An antibody Fv against an AraC family regulator from Pedobacter

The binder covers a largely helical surface of its target, an AraC family transcriptional regulator from Pedobacter. Arginines and lysines line much of this surface, interspersed with tyrosines, and a hydrophobic patch lies beside a loop near the C-terminus. All structures and binding effects described here come from computation, not experiment.

Target sequence, possibly a single domain: MKSVWDHITALHDHVLSHLDDRLSLTDLAKKFNISASTMRKQFQKQYHISLYRFIQQNRMEKALLLLREGKLTIGEVGVAVGYFEPANFTNAFIKYYGLSPKHANEIRLPNSAQAS

Starting Fv: VH: QVQLQQSDAELVKPGASVKISCKASGYDFTIDRMHWVKQKPEQGLEWIGYIFPRYDITKYNEKFKGKATLTADKSSSTAYMQLNSLTSEDSAVYFCKMRSKNYWGQGTTLTVSS VL: DIVMTQSQKFMSTSLGNRVSVTCKASQNVHGELAWFQQKPGQSPKTLIYSADTLHSGVPDRFTGSGSGTDFTLTINNVQSEDLAEYFCQQDDDASLTFGGGTKLEIK

Predicted complex (target, then binder):
Amino acid sequence: MKSVWDHITALHDHVLSHLDDRLSLTDLAKKFNISASTMRKQFQKQYHISLYRFIQQNRMEKALLLLREGKLTIGEVGVAVGYFEPANFTNAFIKYYGLSPKHANEIRLPNSAQAS
Amino acid sequence: QVQLQQSDAELVKPGASVKISCKASGYDFTIDRMHWVKQKPEQGLEWIGYIFPRYDITKYNEKFKGKATLTADKSSSTAYMQLNSLTSEDSAVYFCKMRSKNYWGQGTTLTVSS
Amino acid sequence: DIVMTQSQKFMSTSLGNRVSVTCKASQNVHGELAWFQQKPGQSPKTLIYSADTLHSGVPDRFTGSGSGTDFTLTINNVQSEDLAEYFCQQDDDASLTFGGGTKLEIK
């Protein structure tokens, strides 16, 4: 039998490997057989960040790296991180970084990201 | 035990500048935004802006562009806010607030008096 | 900008009662809603974050509820030390915005 802790650990790993999916709260709660309220509260307790912020942060960090690689269009980067409407990606990126995706090269990468 | 320690109260003359500090301890302050907030007596709270040290990004409330300048020193885990061209309207308590842990600094009272 | 509205500026209650403070956001804030308490001459103290999660050291007679645009802070079994002003705050976007505050009085 899996504990609530084990379900939330699996949820965490699922999010990281499926950033290009829709990741709706309802579908995730159903997939991991827990209530949405329990999922949100336990994720916050276990990882010290809301599930919503965790998804947003990881999508935006991946997007920044993809944009700076220069191999994909802005629209393609959006799809790669789970945004299927380009305006939604652009708005989320501006919300997180304060700049539009076309200015991604102006955002200083953290030292750890430069080393990898 | 997260702590935000702000610099002492300031009494300054109109037209001067002041630099208020906010030293973070007990966590890595670079990982998310440090906000600055203004509160005048018996008034609401006004957001001034943030600095996001990880990415060296600042954002300002339009009202405070040109008034406030936000910087950070990562090596000392200290955020700074400089206020320029001070007037009596700048007399207030100023708080730093970290986003990631929802802790507030103790506040720094600025009095601008001629 | 996301506007946060607290429609009640003042509320009165008696010790031991239950009170609810409401807050409305101008758009969905995805549960990125905090409540904080402020007493005169003091810095704000966070009570609730992520809409319904108790901050460290806060008594569980404080509860948060709501989603989307409509949020409520409930204080059960009001104590004398709860005499304060209560603010909601969103941080869903790259800015902070605050409700106008609700002063709780004990009669």

Numbering runs sequentially along each chain rather than following an antibody scheme. At the start, heavy-chain CDR-H2 lies against target L64, Y96, Y97 and the loop from I107 to P110. The light chain spans target R40, Q44, S50, Y52, R53 and K95, with acidic side chains facing the basic ones.

The first variant, light-chain T53F, is predicted to leave the binder better able to bind the target. This CDR-L2 threonine only grazes target Q44, whereas phenylalanine rests against R40, K41 and Q44. The long aliphatic stems of arginine and lysine can support a ring, which probably explains the gain. Light-chain S50 trades its hydrogen bond to target Q44 for a backbone bond to R40, and light-chain E32 loses its bond to target S50. T53F is carried forward.

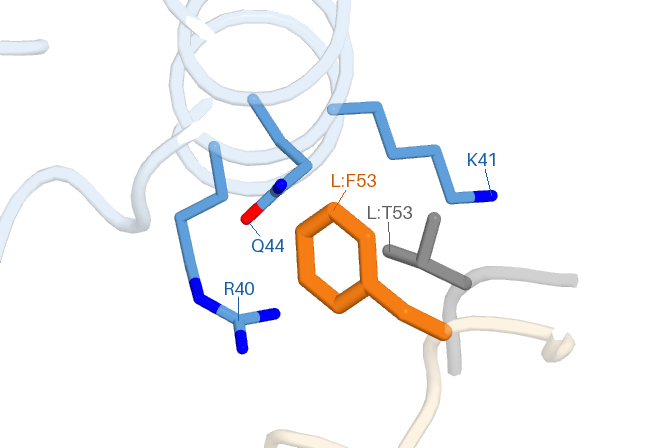
Light-chain T53F beside target R40, K41 and Q44, with the old side chain in gray, the new one in orange and target residues in blue. The close-ups each come from a single predicted structure, whose polar contacts are dashed; only those that persist from model to model count as bonds in the text.

Heavy-chain Y55A, placed in the best design so far, shifts predicted binding sharply for the worse. The CDR-H2 tyrosine nestles among target L64, Y97, I107 and P110. With alanine the complex cannot be modelled reliably, so the new contacts are unknown, but a methyl group would leave most of this hydrophobic patch uncovered. Tyrosine stays.

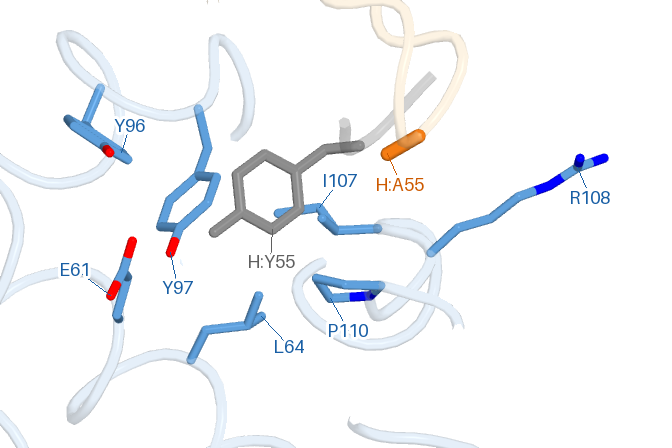
Heavy-chain Y55A laid onto the earlier design's pose, with target L64, Y97, I107 and P110.

After heavy-chain Y55L, the binder is expected to show a large loss in affinity relative to the best design so far. Leucine offers the same patch a sizeable nonpolar side chain, yet no dependable binding mode emerges. Hydrophobicity alone seems insufficient, and the reach and flat face of the ring may matter. The mutation is dropped.

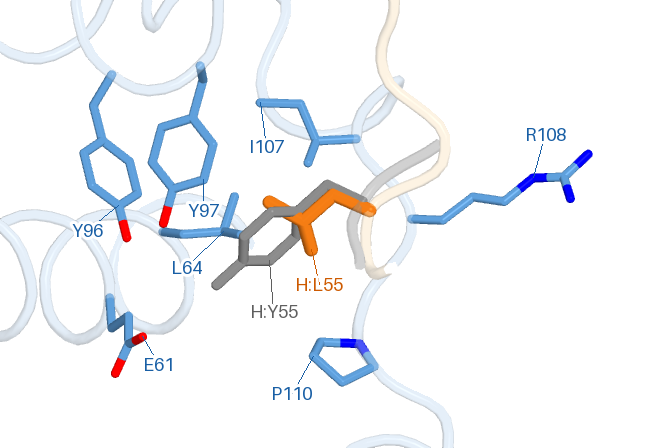
Heavy-chain Y55L superimposed on the earlier pose, near target L64, Y97, I107 and P110.

Engineered into the best design so far, heavy-chain F52L greatly loosens predicted binding. F52, also in CDR-H2, leans on target Y96. The leucine variant cannot be placed with confidence, which suggests that a branched aliphatic side chain substitutes poorly in this pairing of aromatic residues. Phenylalanine is retained.

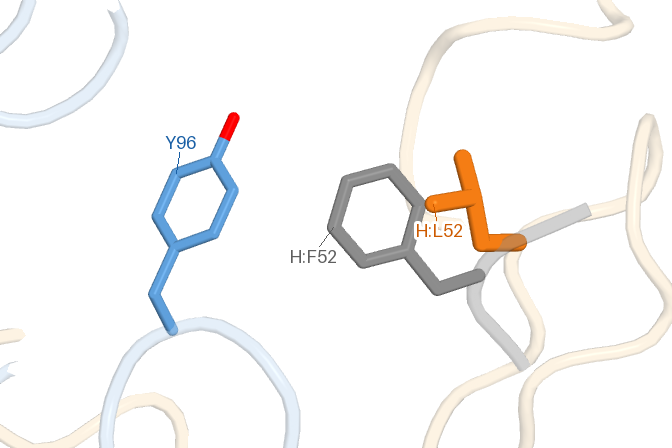
Heavy-chain F52L overlaid on the earlier pose, next to target Y96.

With heavy-chain F52G, the modelled complex seems far more loosely bound. Glycine leaves no side chain to meet target Y96 and may also make the loop more flexible. The binder's position is again uncertain. Since leucine also fares badly, the missing ring is the simplest shared explanation, and F52 stays.

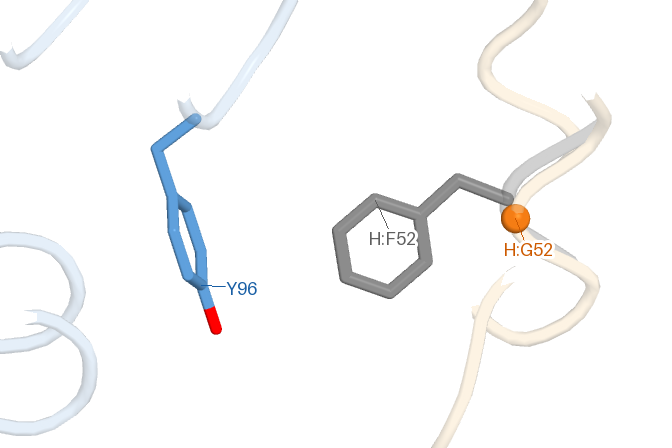
Heavy-chain F52G laid onto the earlier pose, with target Y96.

Predicted binding after heavy-chain Y55D is much weaker. No trustworthy pose results, but aspartate would put a short, charged group where the ring meets target L64, Y97, I107 and P110. Burying a carboxylate is costly, and nearby target E61 could repel it. The variant is set aside.

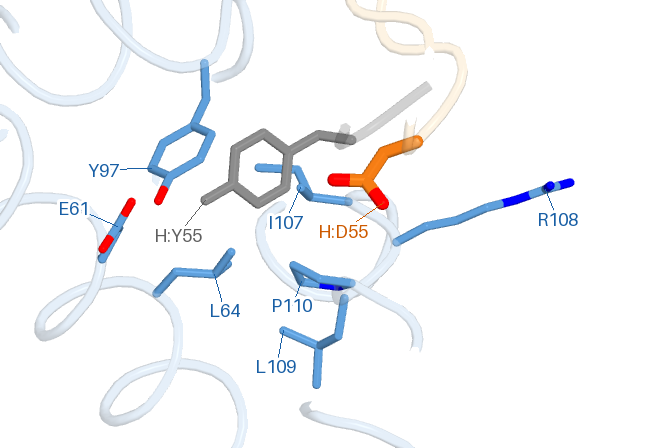
Heavy-chain Y55D on the earlier design's pose, with target E61, L64, Y97, I107 and P110.

The heavy-chain R33L variant is predicted to leave the binder far less able to bind the target. In the best design so far, this CDR-H1 arginine hydrogen-bonds to the backbone of target K95 and Y96 and lies against Y96. The leucine variant has no well-defined pose. Its side chain cannot donate hydrogen bonds to backbone carbonyls, a plausible cause of the loss. Arginine is kept.

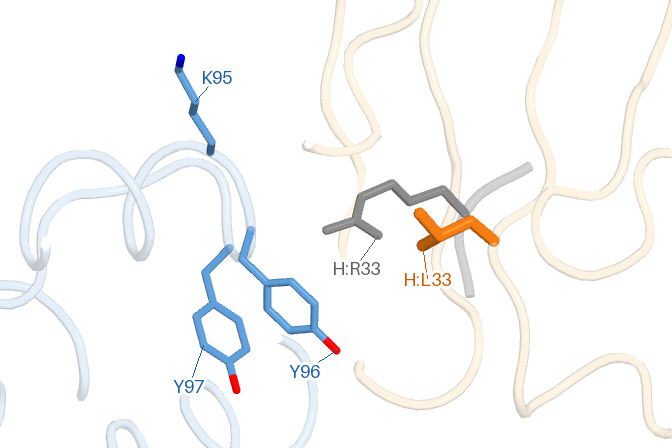
Heavy-chain R33L near target K95, Y96 and Y97.

Heavy-chain Y55K moves computed binding strongly in the unfavorable direction. Lysine has length and could in principle pair with target E61, but the model finds no convincing arrangement. Like alanine, leucine and aspartate, it lacks the broad ring that appears to suit the patch around target L64 and Y97. Y55 remains.

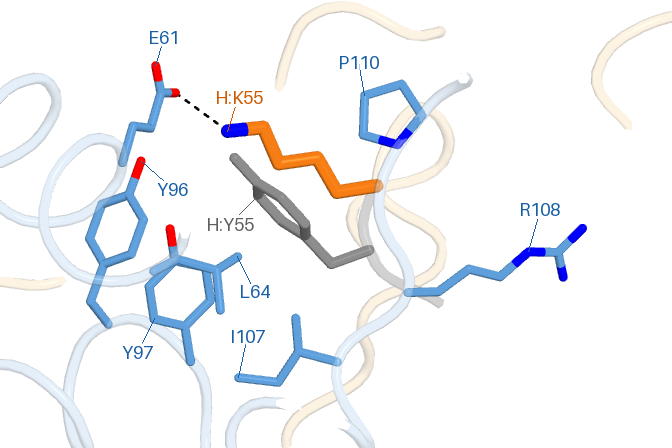
Heavy-chain Y55K among target E61, L64, Y97, I107 and P110.

After light-chain F53Q, the binder shows a predicted loss in affinity against the best design so far. Phenylalanine covers target R40, K41 and Q44, while glutamine holds on to K41 alone, consistent with a need for broad nonpolar coverage. Heavy-chain Y55 picks up a hydrogen bond to target E61, evidently without making up the difference. F53 is kept.

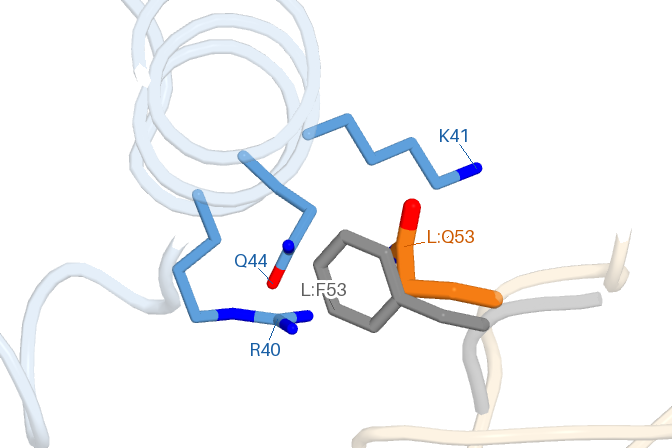
Light-chain F53Q beside target R40, K41 and Q44.

The heavy-chain D56L mutation loosens modelled binding considerably. This CDR-H2 aspartate sits against target R108 and forms a salt bridge with it, whereas leucine is uncharged and scarcely reaches it. Heavy-chain Y55 also slips off target L64, although light-chain E32 regains its hydrogen bond to target S50. The acid probably both complements the arginine and helps seat its own loop, and it stays.

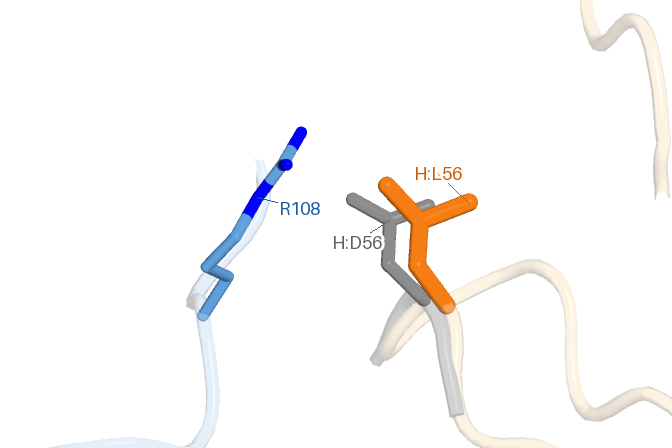
Heavy-chain D56L next to target R108.

With heavy-chain R99Y, the complex is predicted to be much more loosely bound. The CDR-H3 arginine presses against target R53, bringing two positive charges close together. Tyrosine keeps the contact without the repulsion, and heavy-chain Y55 gains a hydrogen bond to target E61, so the contacts do not explain the loss. R99 is retained, a reminder that like charges in proximity need not be a defect.

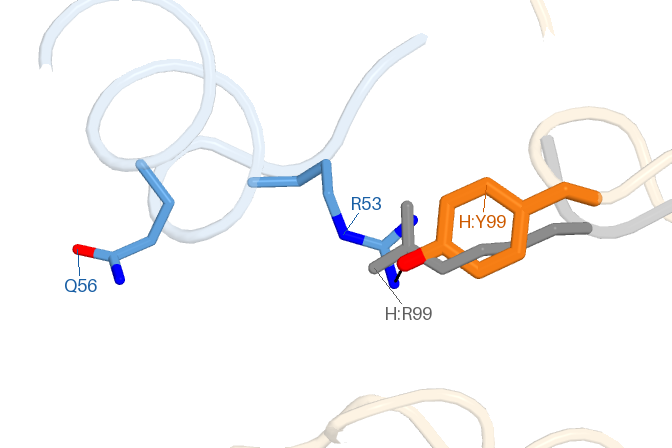
Heavy-chain R99Y with target R53 and Q56.

Binding after light-chain Y49I is computed to be stronger. The tyrosine, a framework residue just before CDR-L2, rests on target Q44, which isoleucine hardly contacts. The gains appear elsewhere: light-chain S50 hydrogen-bonds to target Q44, light-chain E32 bonds to target S50, and light-chain D52 settles against target K41. Meanwhile, heavy-chain I57 leaves target I107 and light-chain F53 leaves target R40. The smaller side chain may give its neighbors room to fit better. Y49I joins T53F in the best design so far.

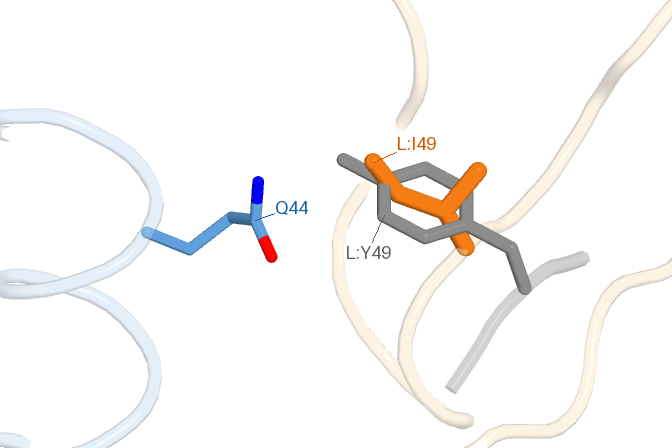
Light-chain Y49I beside target Q44.

The light-chain S50R variant is expected to leave the binder much less able to bind the target. This CDR-L2 serine hydrogen-bonds to target Q44 and, through its backbone, to target R40. With arginine the pose is unresolved. A bulky cation would plausibly crowd this close approach and be repelled by R40. Serine stays.

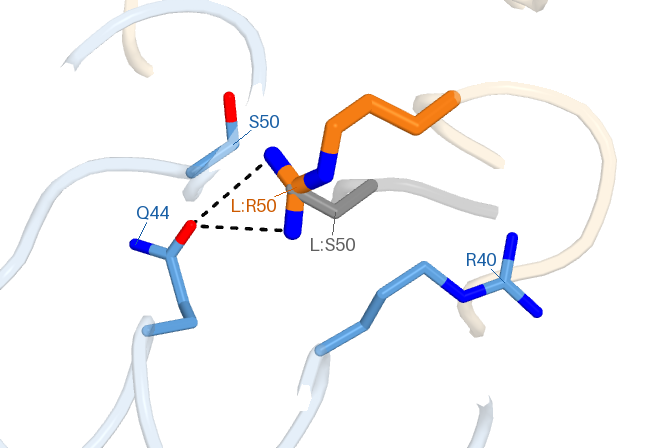
Light-chain S50R near target R40, Q44 and S50.

Light-chain E32L, placed in the best design so far, gives a large unfavorable shift in predicted binding. The CDR-L1 glutamate hydrogen-bonds to target S50, lies against Y52 and R53, and forms a salt bridge with R53. The leucine variant yields no reliable complex. Leucine could supply neither polar interaction, which likely matters at so polar a spot. E32 is kept.

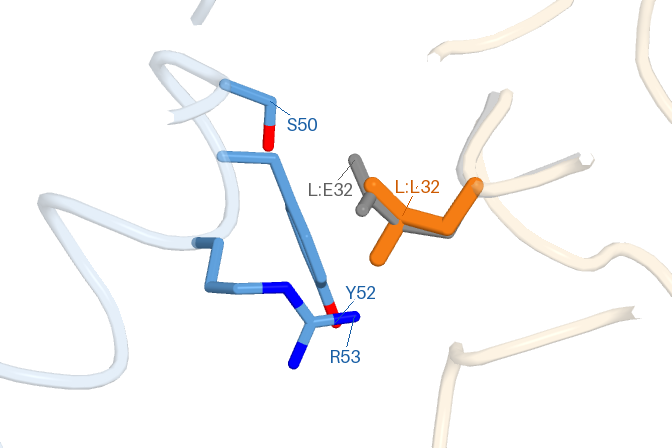
Light-chain E32L with target S50, Y52 and R53.

After light-chain A94N, the binder shows a predicted gain in affinity over the best design so far. The CDR-L3 alanine merely brushes target K95. Asparagine, whose amide can both accept and donate, hydrogen-bonds to target R53 and the backbone of K95, and light-chain D91 adds a backbone bond to R53. These bonds apparently outweigh the costs: light-chain E32 no longer packs against target R53, light-chain D92 loses its bond to target Y52, and heavy-chain R33 ends up near the positive charge of R53. A94N is carried forward.

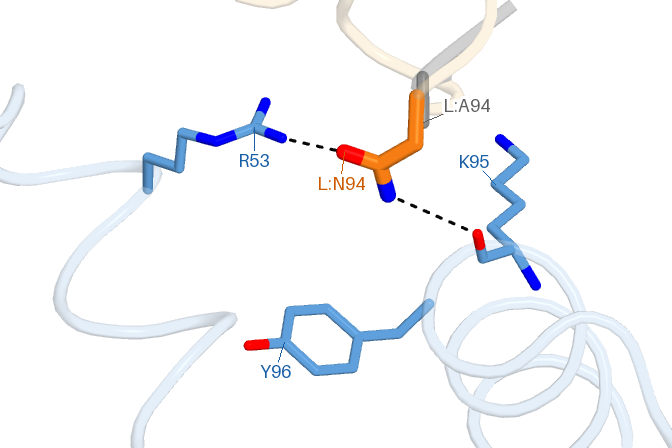
Light-chain A94N among target R53, K95 and Y96.

Introduced now alongside Y49I and A94N, light-chain F53Q loosens predicted binding. Here phenylalanine lies across target K41, Q44 and K45. Glutamine keeps K41 and Q44 but misses K45, and light-chain D52 loses its packing against target K41. In both backgrounds the ring covers more of this helix, the likely source of its advantage. F53 stays.

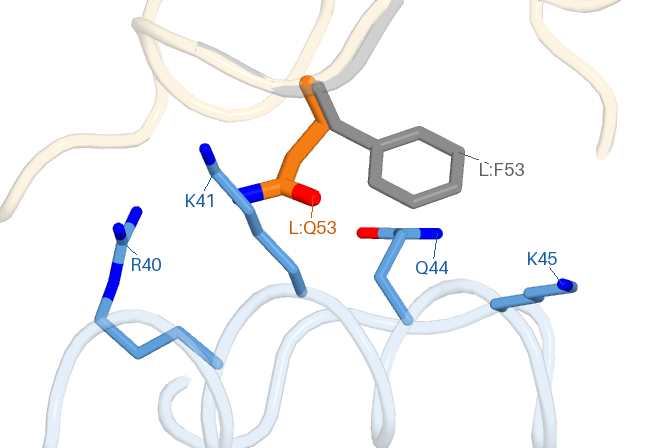
Light-chain F53Q beside target R40, K41, Q44 and K45.

With heavy-chain R33K, the modelled complex seems far more loosely bound. Lysine keeps the hydrogen bond to the backbone of target Y96 and avoids arginine's close approach to target R53, while heavy-chain R54 gains a salt bridge with target E61. These contacts leave the loss unexplained. Taken with R33L, it suggests that the flat guanidinium group contributes something beyond charge or a hydrogen bond. R33 is retained.

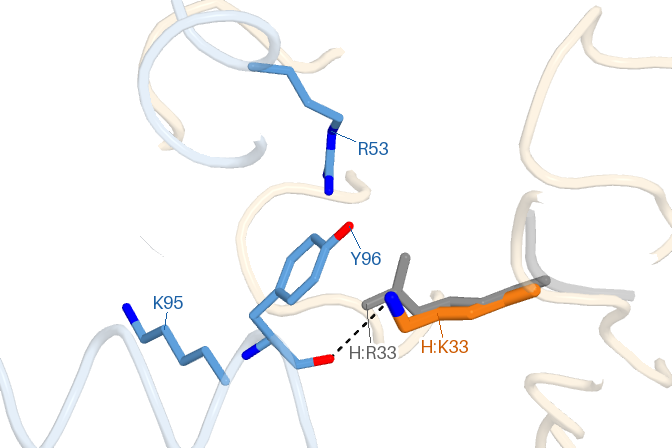
Heavy-chain R33K near target R53, K95 and Y96.

The best design overall carries light-chain Y49I/T53F/A94N with the heavy chain unchanged. It is predicted to bind far better than the starting Fv, and its interface is modelled with confidence.

Final Fv: VH: QVQLQQSDAELVKPGASVKISCKASGYDFTIDRMHWVKQKPEQGLEWIGYIFPRYDITKYNEKFKGKATLTADKSSSTAYMQLNSLTSEDSAVYFCKMRSKNYWGQGTTLTVSS VL: DIVMTQSQKFMSTSLGNRVSVTCKASQNVHGELAWFQQKPGQSPKTLIISADFLHSGVPDRFTGSGSGTDFTLTINNVQSEDLAEYFCQQDDDNSLTFGGGTKLEIK

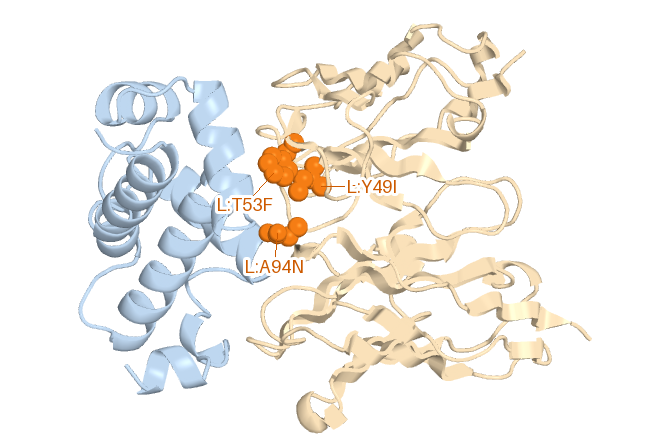
The whole final complex, with the target in pale blue, the binder in pale orange and side chains that differ from the start as orange spheres.

For this target, the predictions favor aromatic rings at three places: heavy-chain Y55 in the patch formed by target L64, Y97, I107 and P110, heavy-chain F52 against target Y96, and light-chain F53 along target K41, Q44 and K45. They favor acids at heavy-chain 56, facing target R108, and light-chain 32, near target S50, Y52 and R53, although neither retains its salt bridge in the final model. Light-chain D52 and D91 do pair with target R40 and R53 there, but were not varied. Asparagine suits light-chain 94, linking target R53 to the K95 backbone, while a small serine at light-chain 50 and isoleucine rather than tyrosine at 49 suit the approach to target Q44.

The predictions argue against trading those rings for smaller, aliphatic or polar side chains, replacing heavy-chain D56 or light-chain E32 with leucine, or placing a bulky positive residue at light-chain 50. They also favor keeping heavy-chain R33 and R99, even though both sit close to the like charge of target R53.